The starting design is a nanobody (VHH) that sits across a helical patch and a neighbouring strand of a bacterial enzyme, 2-amino-4-hydroxy-6-hydroxymethyldihydropteridine diphosphokinase. No binding was measured; the structures and outcomes are all computed predictions.

Target: MIILKNNVYLSLGSNIGNSINILNSAIHNLNVNKNCKVNKISSFYDSEPIGFINQKNFVNCAIKIATNLSPIKLLDLLKIIELNHGRKKNKKKNMPRILDIDIIFFNNLIMNSKNLIIPHPEYFKRRFVLEPLLEISSQKKCPNHGIPLINKLNKCKNQKITIINS

Starting nanobody: QVQLVESGGGLVQPGGRLRLSCAASGFTDDIIRMQWYRQSPGTERELVAAIAFVTGSTDYGDSVKGRFTISRDNAKTTVYLEMNSLKPEDTATYYCSARGGLDNYWGRGTQVTVSS

Structure prediction before any mutation:
Amino acid sequence: MIILKNNVYLSLGSNIGNSINILNSAIHNLNVNKNCKVNKISSFYDSEPIGFINQKNFVNCAIKIATNLSPIKLLDLLKIIELNHGRKKNKKKNMPRILDIDIIFFNNLIMNSKNLIIPHPEYFKRRFVLEPLLEISSQKKCPNHGIPLINKLNKCKNQKITIINS
Amino acid sequence: QVQLVESGGGLVQPGGRLRLSCAASGFTDDIIRMQWYRQSPGTERELVAAIAFVTGSTDYGDSVKGRFTISRDNAKTTVYLEMNSLKPEDTATYYCSARGGLDNYWGRGTQVTVSS
């Protein structure tokens, strides 16, 4: 009997390689882990890189998972998944693939430690985080501010994104 | 059991207009997005329009941008496609699609024919 009592929202992004396949592989890895279950997957979004023209567009999504892992244990799992998809933190050479997975919300927890800040400190500034998140989130307000998430999204509408339909 | 039922197709002259509807029922999960696709014989299906069900954000295929409008009625769990300035090239079977939870669902399609 495994009870997955924590509801967690993650933001995933990739801009190197076959980004849709990379995100789907990461989602699969989370779903097959005995301590996690993927309950919702947002639309995938294509966003233009900010500043540097010679980058490929990012593909972003949000997912809702259920887990029995603590925030720190979940962070450890996410780092392993990133490393398995070519995360450059420990790389000796240029890596063609980038997978970033961020914890956005963990239940209604407000946490500010050296290694992990929840809610994620930058989530409310990025349309490519907020748009997918709002598709699937039962949380309609910022946990620490009480400000409706839709209001934060409205302040980001100048950031161009496009729904990817696959 | 999940169902997507398209309606509103038909025969129309070039420059005409049609309104397609897709009624969704039987979903146990929240609907994340709904889309319209179209397919002509001998071609692959192509995206016509998509709408994120909660935020209302939309996207359109390049060939229909400015002529077609997708909208939704969340209370009726229905999406619409307003098709204006129709061209013979718009002739196709139009399919409704929806993502609910982790699964994608498809309707049976409705025929749109644009001809003199």

Numbering runs sequentially along each chain, not by an antibody scheme. In CDR1, I32 rests on the target's helical E135 and I136, while R33 hydrogen-bonds to target S43. In CDR2, T55 and S57 hydrogen-bond to target E131, and D59 lies against target T162. L102 in CDR3 covers the target strand at K40 and I41, and framework L47 meets target N165.

Applied together, the CDR3 changes R99K and G101D are predicted to benefit binding. Both old residues only graze target I41. Now K99 hydrogen-bonds to its backbone, and D101 pairs with it backbone to backbone while forming a salt bridge to target K40. This probably fastens the loop to the strand, though the credit cannot be divided. The variant becomes the parent, the best design so far, on which the next trial builds.

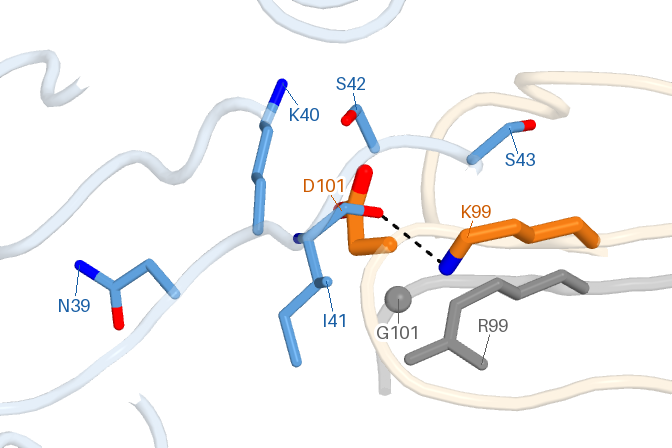
R99K and G101D beside target K40, I41 and S42, with old side chains gray, new ones orange and target residues blue. Here and below, any dashes link polar atoms that lie close in one sampled model; the text goes by what most predictions agree on, which may be fewer bonds.

With D30Y and R33F in CDR1, predicted binding gets much worse. In the parent, D30 forms a salt bridge with target K40, and R33 contacts target S43 and I163. The variant has no reliable placement, so losing either charged side chain could be responsible.

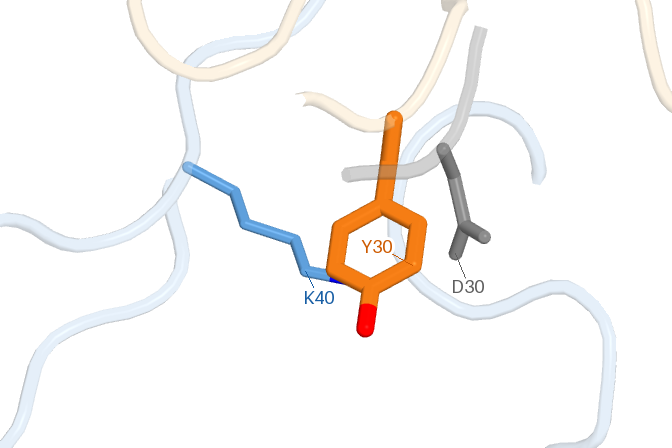
D30Y near target K40, with the variant laid onto the parent's pose.

S57R in CDR2 appears beneficial to modelled binding. Serine hydrogen-bonds to target R127 and E131. Arginine makes a salt bridge with E131 and reaches target Y45 and the backbone of I161. Those gains seem to outweigh the nearby positive charge of R127 and the loss of binder T55's contacts with E131. R57 is kept.

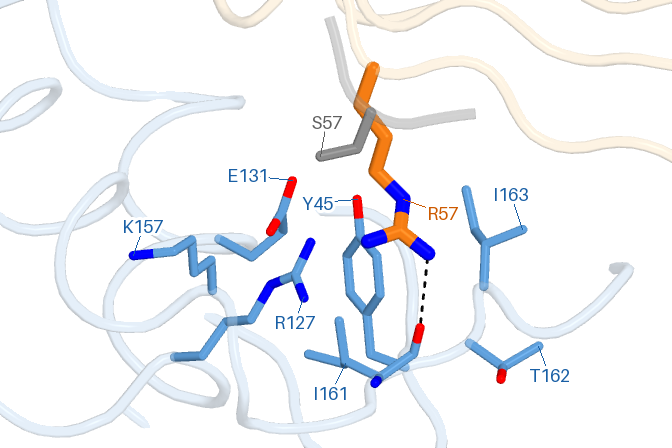
S57R among target Y45, R127, E131 and I161.

Reverting with R57S while adding D103G in CDR3 is predicted to be very detrimental. No dependable pose emerges. The reversion removes arginine's salt bridge, but serine was compatible with a defined pose before. That casts suspicion on D103G: although D103 has no stable target contact, glycine may loosen the loop.

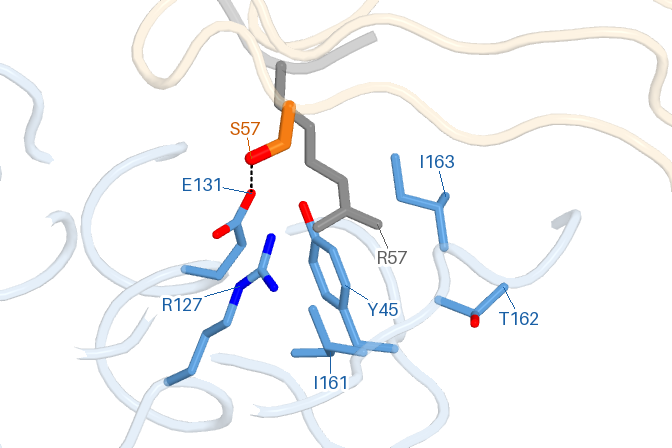
R57S near target R127, E131 and I161.

When it comes to A52T in CDR2, computed binding gets better. Alanine makes no lasting contact, whereas the larger threonine settles against target E135, plausibly filling a small gap beside the helix. T52 joins the parent.

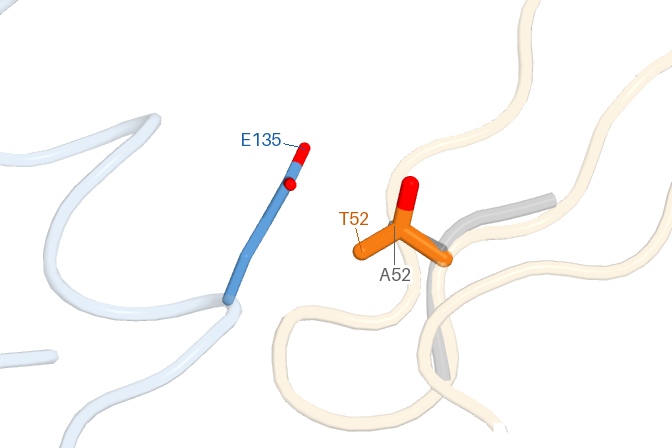
A52T beside target E135.

D59F in CDR2 appears detrimental in the prediction. Aspartate leans on target I163, and the ring adds target Y45 and E131. However, binder R57 loses its hydrogen bond to the target I161 backbone, suggesting that the extra bulk displaces a useful neighbour.

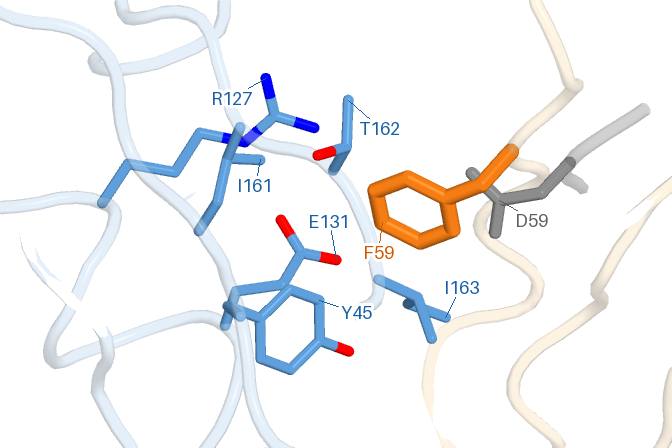
D59F near target Y45, E131 and I163.

In CDR3, K99Q is predicted to be strongly detrimental to binding. Lysine hydrogen-bonds to the target I41 backbone and lies against S42; with glutamine, the complex cannot be placed with confidence. Glutamine can also donate hydrogen bonds, so lysine's reach or charge probably matters.

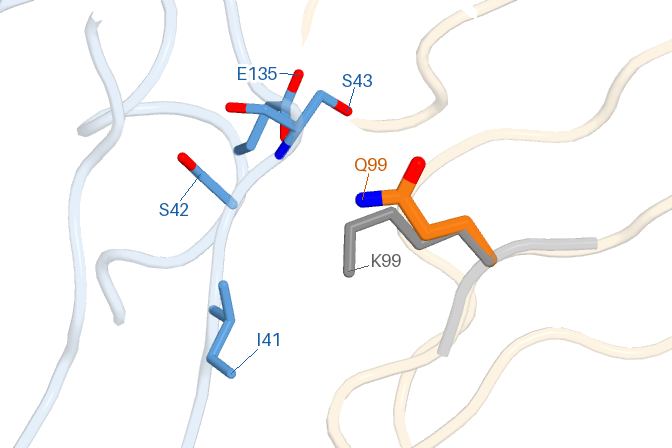
K99Q laid onto the parent's pose, near target I41 and S42.

With I32L in CDR1, predicted binding improves. Isoleucine touches target E135, while leucine rests on target I136. Moving the branch point apparently gives this hydrophobic side chain a better-matched partner at no cost in size. L32 is carried forward.

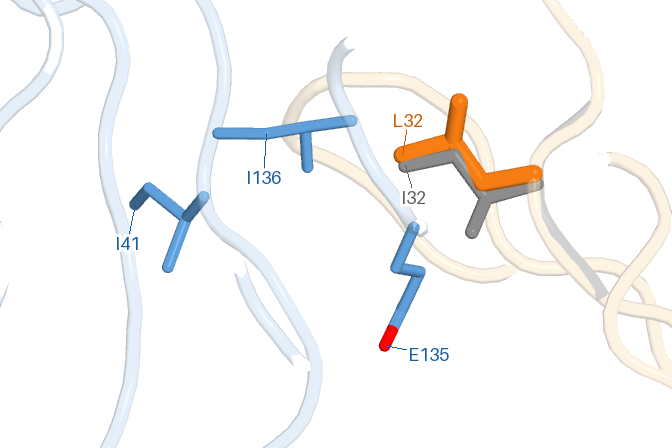
I32L beside target E135 and I136.

R57Y with K99R appears highly detrimental to modelled binding. Tyrosine keeps the hydrogen bond to the target I161 backbone but cannot form the salt bridge with E131. R99 bonds to the target backbone at I41 and S42 and gains a salt bridge with E135. The lost charge at binder position 57 is a plausible cause, but the two changes are not separated.

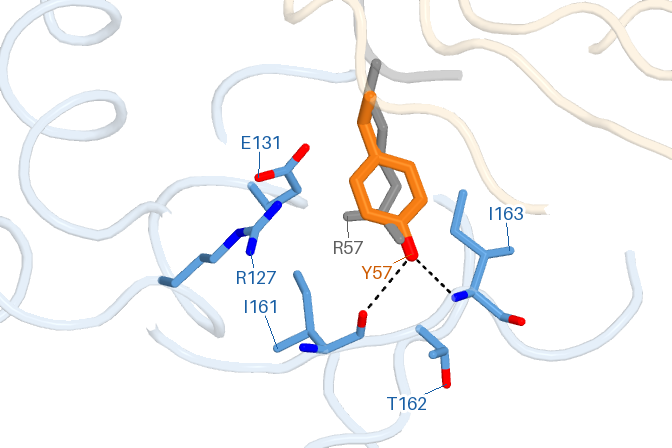
R57Y near target E131, I161 and I163.

On its own, R57W is predicted to weaken binding. Tryptophan spreads over target Y45, E131 and I161 through I163, but gives up arginine's salt bridge and backbone hydrogen bond. Broad packing seems a poor substitute for these polar links.

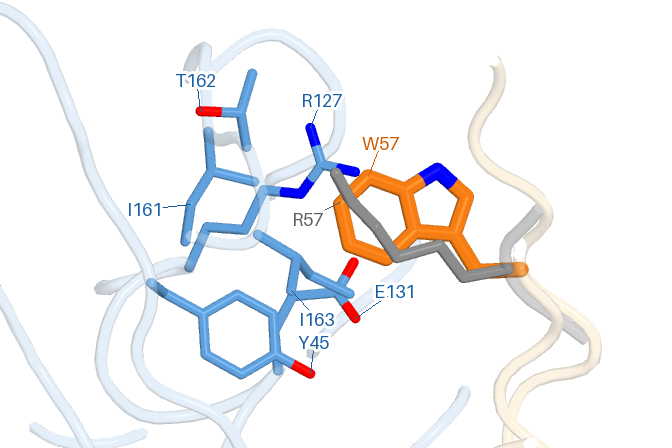
R57W among target Y45, E131 and I161 through I163.

As for R33S in CDR1, computed binding gets much worse. Arginine lies against target I163, while serine only brushes target S43 and E135. Binder L47 also loses contact with target N165, so the long side chain may help seat the nanobody against the target's C-terminal stretch.

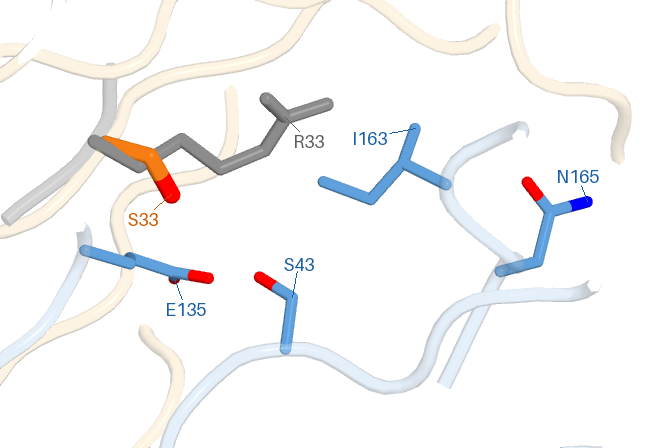
R33S near target S43, E135, I163 and N165.

D30Y with D59Y appears very detrimental in the prediction. Y30 abandons the salt bridge to target K40 and finds no steady partner. Y59 gains packing and a hydrogen bond to target E131, but binder T52 and V54 lose their helix contacts, and R57 loses its backbone bond, as it did with D59F. Either change could account for the drop.

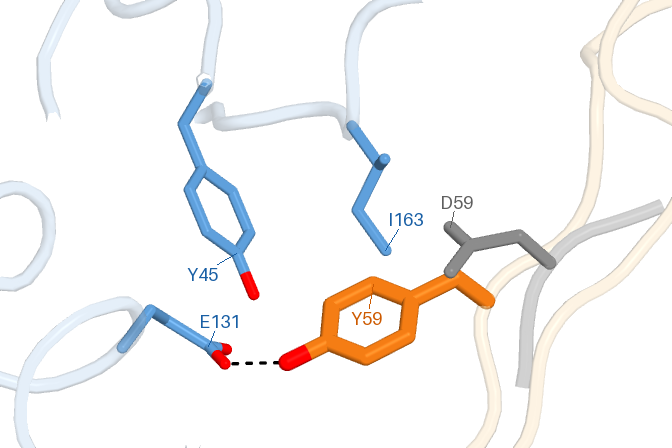
D59Y near target Y45, E131 and I163.

Applied to CDR2, V54G is predicted to benefit binding. Valine presses on target L134 and S138, which glycine scarcely reaches, and binder T55 loses contact with target I150. The contacts do not explain the gain; perhaps glycine lets the loop relax. G54 enters the parent.

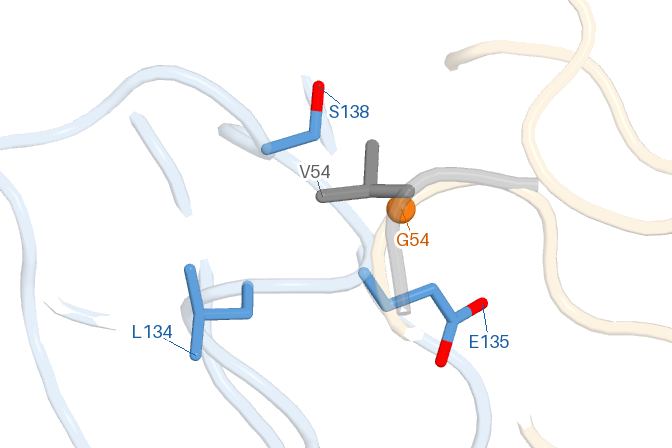
V54G beside target L134 and S138.

With G54Q, predicted binding stays about where it was. Unlike glycine, glutamine hydrogen-bonds to target K140 and the backbone of L134 and S137. The cost of ordering and desolvating a flexible side chain may cancel those gains. The parent keeps glycine.

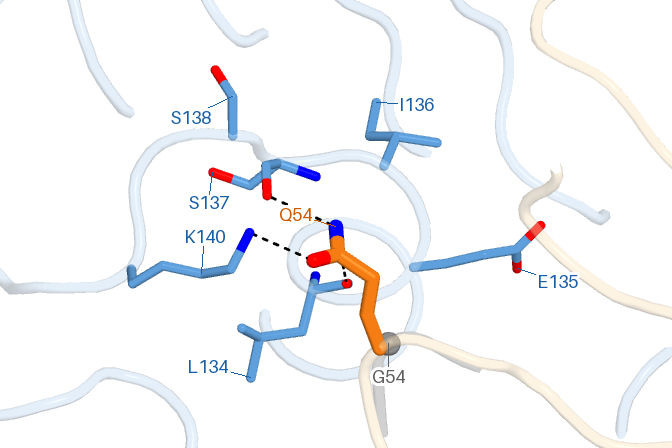
G54Q near target L134, S137 and K140.

R33S, tried now on the parent carrying G54, again appears highly detrimental to modelled binding. Arginine's packing against target I163 disappears, and serine holds no stable contact. This supports the idea that the position needs reach.

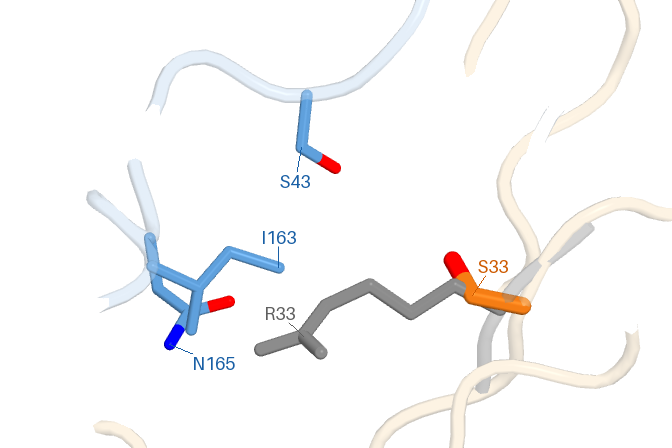
R33S near target S43, I163 and N165.

Together, R57N and D101E are predicted to be very detrimental. Asparagine hydrogen-bonds to target E131 and K157 but lacks arginine's salt bridge and backbone bond. E101 reproduces aspartate's contacts, yet binder D30 loses its salt bridge to target K40. The shorter, neutral residue at 57 may be at fault, or the longer glutamate may disturb the arrangement around K40.

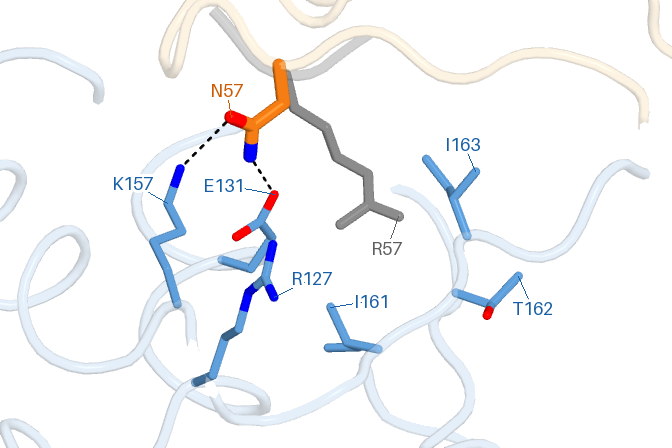
R57N near target E131, K157 and I161.

When it comes to T55N in CDR2, computed binding gets worse. Threonine nestles against target L134 and L153, whereas asparagine hydrogen-bonds to target E131 instead. Threonine's methyl group probably suits those leucines better than an amide does, and T55 stays.

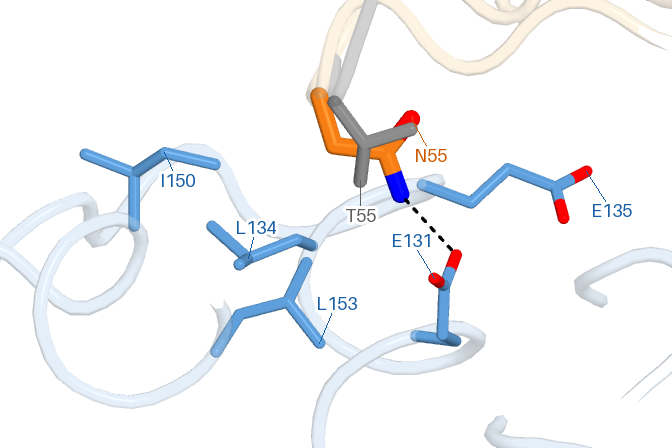
T55N near target E131, L134 and L153.

The best design overall carries I32L, A52T, V54G, S57R, R99K and G101D. It has a confidently modelled interface and is predicted to bind far better than the start.

Final nanobody: QVQLVESGGGLVQPGGRLRLSCAASGFTDDILRMQWYRQSPGTERELVAAITFGTGRTDYGDSVKGRFTISRDNAKTTVYLEMNSLKPEDTATYYCSAKGDLDNYWGRGTQVTVSS

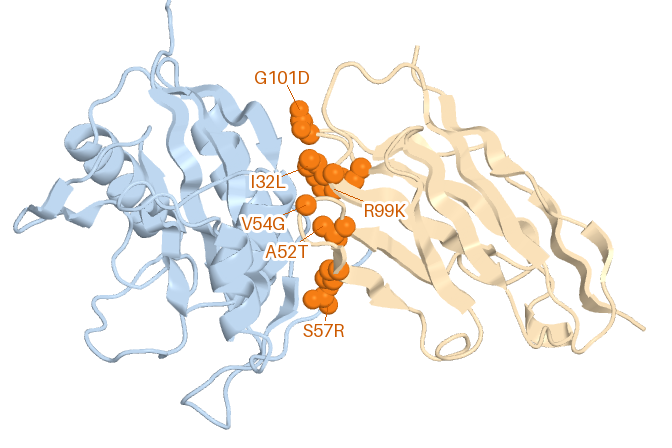
The final complex, with the target pale blue, the binder pale orange and side chains that differ from the start as orange spheres.

The predictions favor a binder with two polar anchors. At the target strand, acidic binder residues D30 and D101 share target K40, while binder K99 and D101 hold the backbone of target I41 and binder L102 packs alongside. At the other anchor, a long, positive arginine at binder position 57 links target E131 to the backbone of target I161.

Around these, the predictions favor modest packing groups: binder L32 on target I136, T52 on target E135, and T55 on target L134 and L153, with the long R33 reaching target I163. Binder position 54 does as well with glycine as with glutamine, and less well with valine. The changes to avoid are aromatic rings at 57 or 59, serine at 33, glutamine at 99 and asparagine at 55. Added contacts tend not to improve predicted binding when they come at the expense of an anchor.